Researcher: The target is a bacterial NlpC/P60 domain-containing protein, with this sequence: MSFAVVVSDIAPLYTKPEPLCELADEALYGMAVEVLAREGMYCRVRTHYRYEGWTPARCLLEDGALAAQWQSVPKLVVQKPYIDVLNEPKVQGGCLQSMPRGAFLCPEGGPDENQWQPVRLADGRLGYTKATYLAQPAPAWESVGEDELRQRLCGAALSYLGAQYRWGGKTPLGIDCSGLVSMAYLLNGVIIYRDAAIKPRFALHEISFEAAKPGDLLFFPGHVAMYLGEGRFVHSTGHTGTEGVILSSLAEEAPDYRVDLKESMTAVASIFGAPQ

The starting design is a 75-residue minibinder: MKNTEDMDAFELLKEVEALIEEAYDKTKNKEDKKILNKIDNYLLYIFTFEVLDLDDEEQKEIFRKIYDEVKERFA

Modelled complex:
């Protein structure tokens, strides 16, 4: 079986197939993954963004035919932080499945007059959620004007403000530095590398800091942030006293100045313009 | 080496990704790296979002064309 679909709200990806292990990443409901290996109650998987980890086998629907079918149907993307899919089109309905922002659902026709969107779950169950909780998949990013996309990238990152820092996290329940920026890009139709690094075969390329504009990424040893312009940036940080998704500054006069980050910056990267 | 005609769309996508990775790693031509990176990013996008809304046979046709082009031009 080459492919499976995540059927938990969150599928943790651990560095080892054992309990109490370091979290490396999180895969979200409706994501397709390649199953590479199996060890006990764990599967080694590779995500659609080419990232590997060990996830509990119970998080996966391992029917290759269903996974192929799931990858051939239209999708909506969850935009609210955390939503329920109910068995009836009313708020009193029983919860069939919950999922965080960035999860995928298949629309089953359009919403009704009360904005209940019928959706098909990956296991074939029919459910209902509010149309306003969902978004269309982002268009191919080259078809979006640069200034508009920069604003959308910044807006997506800012939508996580106040979330706790979680090593390996990818959701509003807890998110790490590269989780924040990679999710902001994903929600806008761009796949970048999962960790805080510029890697070949992804869209980012290095630029000078003088060329940085809102939506570009600032890299530091083991850390990454999204630039907002005018010396300001948003990031998920574990820094004692300012933990979580927060605004910070490179400007000495700012109350949220981070001299340590200003002095340790290793690279700046963009998806815009021509690579070197 | 498997015959790509026997693959389903996901198997074929996997073979295209492997071919691009191999070609990207081998070439020293900067323009070839740019073109391969562009194809690679397009594959990431369409796989992630399923924006093509195509059945298995239609997807196979697209991925086979990409496979053949990469193999002829870069492999």
């Amino acid at each position: 079986m080459s492919f499976a679909v995540v059927v938990s709200d969150i599928a943790p990806l651990y560095t080892k197939p054992e309990p109490l292990c370091e979290l490396a990443d999180e895969a979200l409901y409706g994501m397709a993954v390649e199953v590479l290996a199996r060890e006990g109650m764990y599967c080694r998987v590779r995500t659609h963004y080419r990232y590997e980890g060990w996830t509990p086998a119970r998080c996966l629907l391992e029917d290759g035919a269903l996974a192929a079918q799931w990858q051939s149907v239209p999708k909506l993307v969850v935009q609210k932080p955390y939503i329920d899919v109910l068995n009836e089109p009313k708020v009193q309905g029983g919860c069939l499945q919950s999922m965080p922002r960035g999860a995928f659902l298949c629309p089953e026709g359009g919403p009704d007059e009360n904005q209940w969107q019928p959706v098909r779950l990956a296991d074939g169950r029919l459910g209902y959620t509010k149309a306003t909780y969902l978004a269309q998949p982002a268009p191919a990013w080259e078809s979006v004007g640069e200034d508009e996309l920069r604003q959308r990238l910044c807006g997506a990152a800012l939508s996580y403000l106040g979330a706790q820092y979680r090593w390996g996290g990818k959701t509003p329940l807890g998110i790490d530095c590269s989780g924040l920026v990679s999710m902001a890009y994903l929600l806008n139709g761009v796949i970048i590398y999962r960790d805080a690094a510029i890697k070949p075969r992804f869209a980012l390329h290095e630029i000078s800091f003088e060329a940085a504009k809102p939506g570009d990424l600032l890299f530091f040893p083991g850390h990454v942030a999204m630039y907002l312009g005018e010396g300001r940036f948003v990031h998920s940080t574990g820094h004692t006293g300012t933990e979580g998704v927060i605004l910070s500054s490179l400007a000495e006069e700012a109350p949220d100045y981070r001299v340590d980050l200003k002095e340790s910056m290793t690279a700046v990267a963009s998806i815009f313009g021509a690579p070197q | 080496m498997k015959n790509t005609e026997d693959m389903d769309a996901f198997e074929l996508l996997k073979e295209v990704e492997a071919l691009i990775e191999e070609a990207y790693d081998k070439t020293k031509n900067k323009e070839d790296k740019k073109i391969l990176n562009k194809i690679d990013n397009y594959l990431l996008y369409i796989f992630t979002f399923e924006v093509l809304d195509l059945d298995d046979e239609e997807q196979k046709e697209i991925f086979r064309k990409i496979y053949d082009e990469v193999k002829e031009r870069f492999a």

Where does it sit on the target?

Modeller: Two of its helices cover a site that is partly charged and partly nonpolar. Binder E17, E21 and D40 form salt bridges in a patch made by target R46, R50 and R201. Binder L44, Y45, F47, T48 and F49 lie across a surface that includes target H48, F104, P139, L186, I191 and F202. All the structures and binding effects here are computed, and would take experiments to confirm.

Researcher: Does a variant with Y45K and E50Y match, exceed or fall short of the starting design's binding?

Modeller: It falls short in the prediction. Binder Y45, in helix 2, hydrogen-bonds to the backbone of target A138 and A140 and rests against P139, A140 and G189. Binder E50, in the following loop, touches target Q71 and S72. The variant cannot be placed reliably, so its contacts are unknown. Losing the Y45 ring is a plausible cause, but either replacement could be responsible. The starting design stays the parent, the design on which the next variant is built.

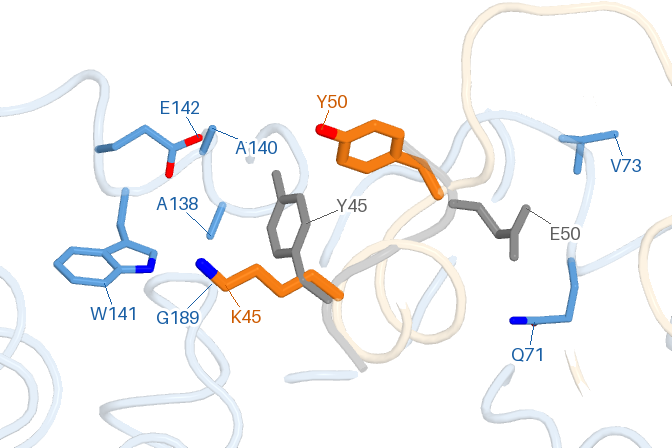
Binder Y45K and E50Y, with old side chains in gray and new ones in orange, near target residues including Q71, A138, A140 and G189 in blue. The close-ups each come from a single predicted structure, whose polar contacts are dashed; the text goes by what most predictions agree on, which may be fewer bonds.

Researcher: Is the variant with N37T and D55I predicted to be the better binder?

Modeller: Yes, by a wide margin. In helix 2, N37 only grazes target R201 and F202, whereas T37 settles against R201, perhaps helped by its methyl group. Loop position 55 has no lasting target contact as either residue. Elsewhere, binder F10 gains target S2 and E34, and binder F49 gains target I191, while target Q71 loses its hydrogen bond with binder F47 and its contact with E50. Neither replacement is tested alone, so the credit cannot be divided. Both enter the parent.

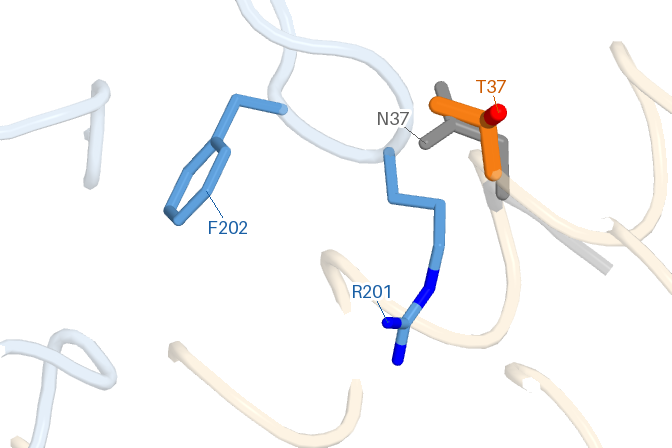
Binder N37T beside target R201 and F202.

Researcher: With V51P, is binding tightened or loosened?

Modeller: Tightened, according to the model. Valine and proline at this loop position both lie against target S72, V73 and P74, so the contacts don't explain the gain. Proline restricts the backbone and may hold the loop in a shape that suits the target. P51 is carried forward.

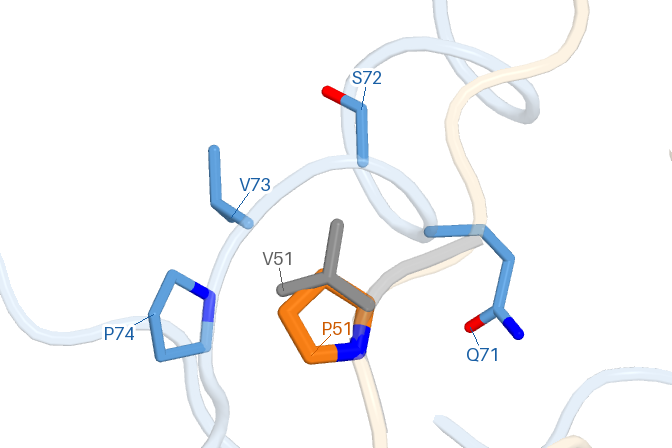
Binder V51P alongside target Q71, S72, V73 and P74.

Researcher: Could F10Y with K34E boost affinity?

Modeller: No, the pair is expected to reduce it. F10, in helix 1, touches target S2, F3 and E34, while the more polar tyrosine keeps only F3. Binder K34, in helix 2, hydrogen-bonds to the backbone of target P275; glutamate stays against P275 but cannot donate that bond. Binder F47, F49 and L54 also lose their respective contacts with target H48, I191 and A68. Either replacement could be costly, and neither is kept.

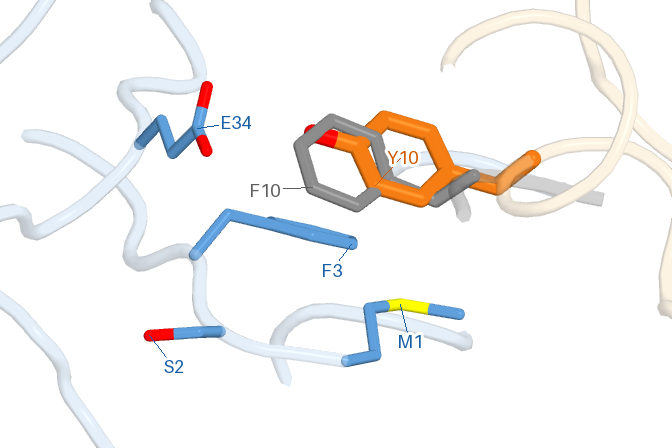
Binder F10Y near target M1, S2, F3 and E34.

Researcher: Does T48Q retain the parent's binding, exceed it or fall short?

Modeller: It is predicted to fall short. Binder T48, in helix 2, hydrogen-bonds to target H48 and nestles against H48 and I191. Glutamine keeps the bond but trades I191 for target F104. Binder E17, N41 and L44 each lose some packing too, suggesting that the longer side chain disturbs the fit. T48 stays.

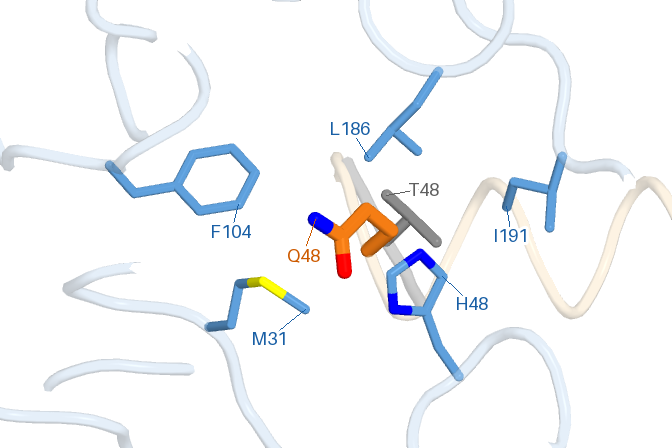
Binder T48Q among target M31, H48, F104, L186 and I191.

Researcher: Is L52Y predicted to bind better than the parent?

Modeller: No, it is predicted worse. This loop residue makes a backbone-to-backbone hydrogen bond with target Q71 in both designs. Tyrosine adds contacts with target F3 and Q71, but binder F47 comes away from target H48, and binder F49 from target I191. The ring may win its contacts at the expense of helix 2, and the parent keeps leucine.

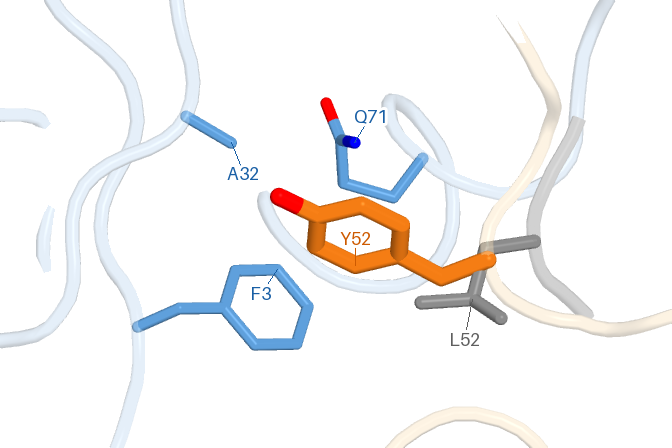
Binder L52Y near target F3, A32 and Q71.

Researcher: Do E17D and K34L together tighten or loosen binding?

Modeller: They loosen it, as modelled. E17, in helix 1, lies along target R50 and forms a salt bridge with it. The shorter aspartate loses that packing, although it bridges to both R50 and R201 and adds a backbone hydrogen bond with R201. Binder L34 still touches target P275 but lacks lysine's hydrogen bond, and binder F49 loses target I191. The parent is unchanged.

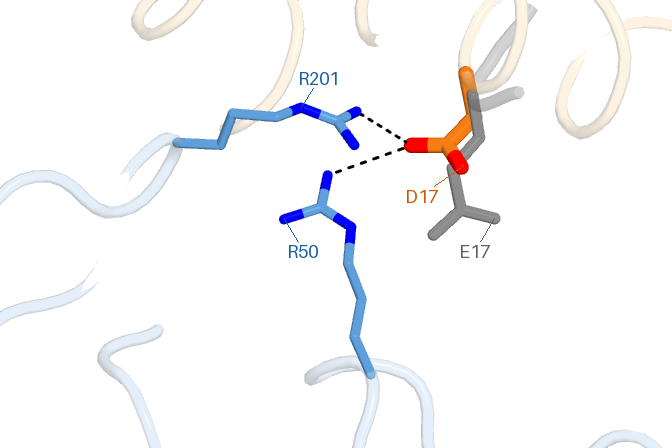
Binder E17D, from the paired replacement, with target R50 and R201.

Researcher: Could E17D alone boost binding?

Modeller: No, computed binding drops sharply. Aspartate again pairs with target R50 and R201 without lying against R50, while binder F10 loses target E34 and binder L54 loses target A68. Glutamate's extra length seems to matter more than an added salt bridge, so E17 stays. The milder loss alongside K34L suggests that leucine offsets some of the harm, though it doesn't show that K34L would help alone.

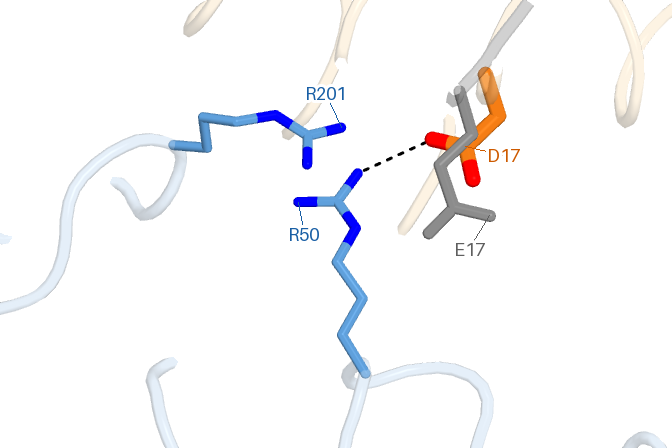
Binder E17D on its own, with target R50 and R201.

Researcher: How does the D8I variant measure up to the parent?

Modeller: Its predicted binding falls short. Neither residue at this loop position keeps a steady hold on the target. Binder K14 gains a contact with target F3, and binder F10 loses one with target E34, which doesn't clearly explain the result. Aspartate might help stabilize the start of helix 1, but that is conjecture. D8 remains.

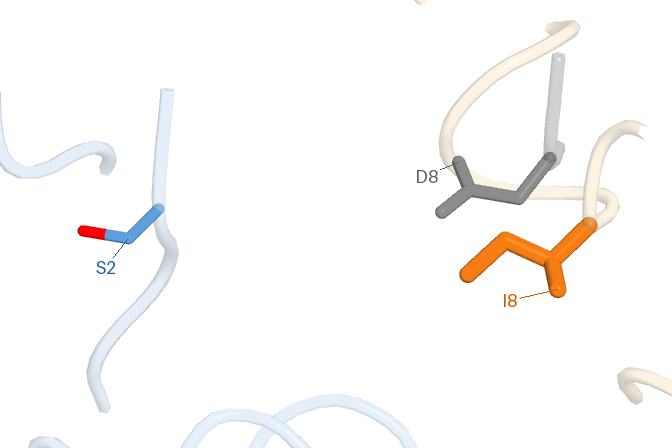
Binder D8I with target S2.

Researcher: Is Y45I predicted to make a better binder?

Modeller: No, a worse one. Isoleucine only brushes target G189, giving up tyrosine's hydrogen bonds to the A138 and A140 backbone and its close fit on that loop. Binder E17 also loses its packing against target R50, and a new hydrogen bond from binder K30 to the backbone of target Q276 evidently doesn't compensate. The position appears to need tyrosine's reach and hydroxyl, and Y45 is kept.

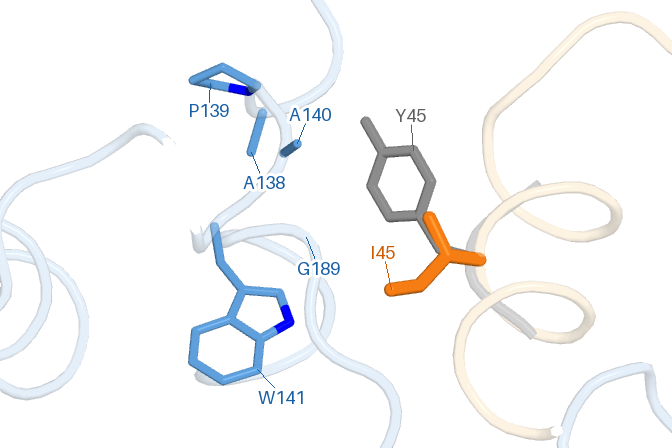
Binder Y45I beside target A138, P139, A140, W141 and G189.

Researcher: With F47M, is binding tighter or looser?

Modeller: Seemingly neither, in the prediction. F47, in helix 2, sits against target A32 and H48, while methionine only skims H48 and Q71. The ring's contacts may contribute little, or a flexible nonpolar chain may be an adequate substitute. With no gain, the parent keeps F47.

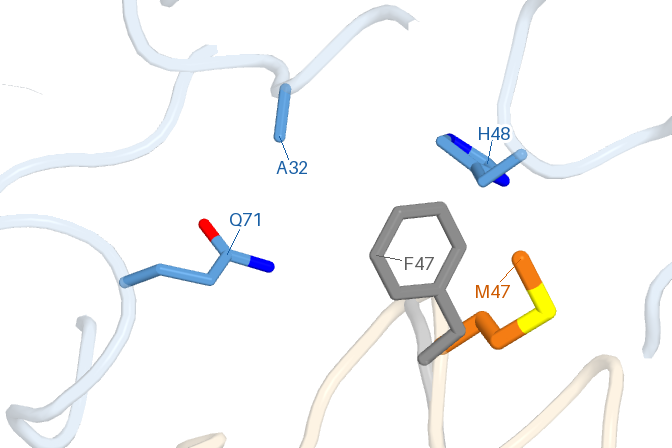
Binder F47M near target A32, H48 and Q71.

Researcher: Could L44I strengthen binding?

Modeller: No, binding is expected to stay level. L44, in helix 2, contacts target R50, I191 and F202. Isoleucine keeps the first two, and binder N41 loses target A203. A nonpolar side chain of the same size apparently serves about as well, despite its different branching. L44 stays.

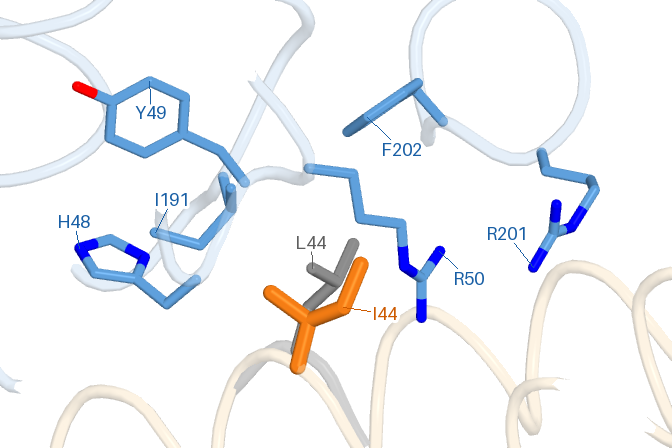
Binder L44I among target residues including R50, I191 and F202.

Researcher: Does the variant with K14R and E21K match the parent, beat it or fall short?

Modeller: It falls far short in predicted binding. Both positions are in helix 1. Arginine preserves K14's salt bridge with target E34 and no longer has lysine's close approach to the like-charged target R46. Binder K21 still touches target R201, but puts a positive charge where glutamate formed a salt bridge. Binder F10 and L54 also lose target E34 and A68, respectively. The charge reversal is the likelier cause, though no variant isolates it. Neither replacement is kept.

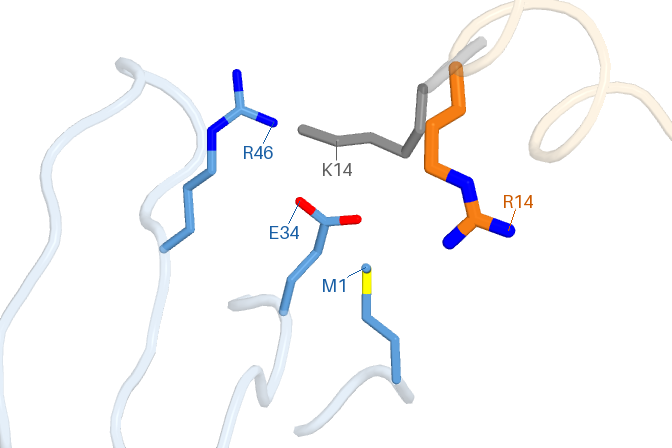
Binder K14R near target M1, E34 and R46.

Researcher: Is the D40E variant predicted to be the better binder?

Modeller: No, it is predicted worse. Either acid at this helix 2 position bridges to target R50 and R201 and rests against R201. With glutamate, however, binder E17 loses both its salt bridge and its packing with R50, and binder F49 loses target I191. The longer chain may crowd E17 away from the arginine they share. D40 is retained.

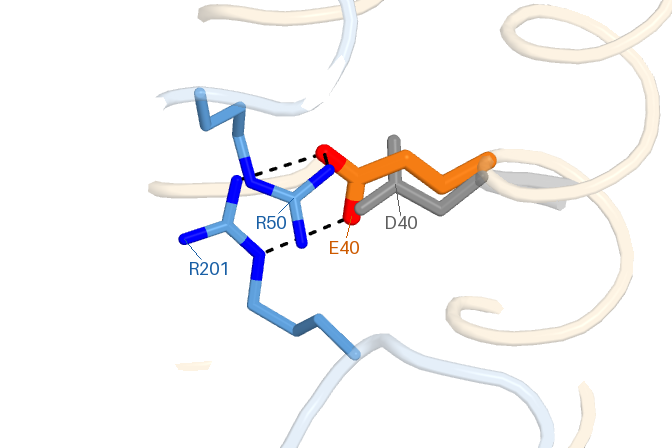
Binder D40E with target R50 and R201.

Researcher: Which design comes out best overall?

Modeller: The one carrying N37T, V51P and D55I, which is predicted to bind far better than the start and has a confidently modelled interface: MKNTEDMDAFELLKEVEALIEEAYDKTKNKEDKKILTKIDNYLLYIFTFEPLDLIDEEQKEIFRKIYDEVKERFA

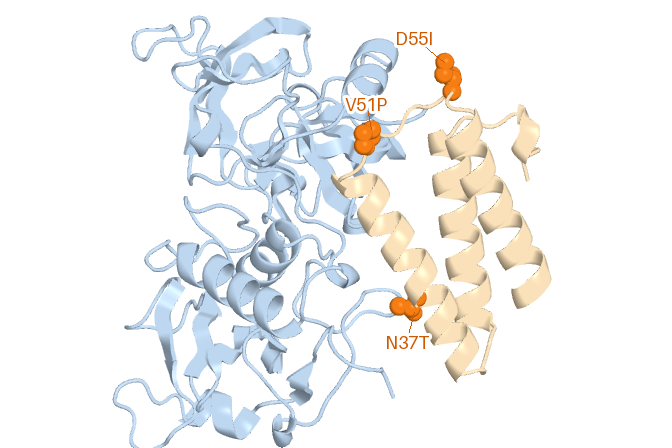
The final complex, with the target in pale blue, the binder in pale orange and the side chains from N37T, V51P and D55I as orange spheres.

Researcher: What does this target want from a binder?

Modeller: The predictions favor acids facing target R50 and R201, with length mattering as well as charge: glutamate at binder position 17, aspartate at 40 and probably glutamate at 21. Along helix 2, they favor tyrosine at 45 to reach the backbone of target A138 and A140, and compact threonine at 48 against target H48 and I191. Binder positions 44, 47 and 49 supply nonpolar packing, with isoleucine tolerated at 44 and methionine at 47. Proline is favored at 51, and T37 and I55 are favored as a pair.

They argue against a positive charge facing target R201, swapping the acid lengths at 17 or 40, glutamine at 48, tyrosine at 52, and isoleucine at 8 or 45. Several variants gain a contact yet lose predicted affinity, so each new contact needs weighing against what is lost across the rest of the interface.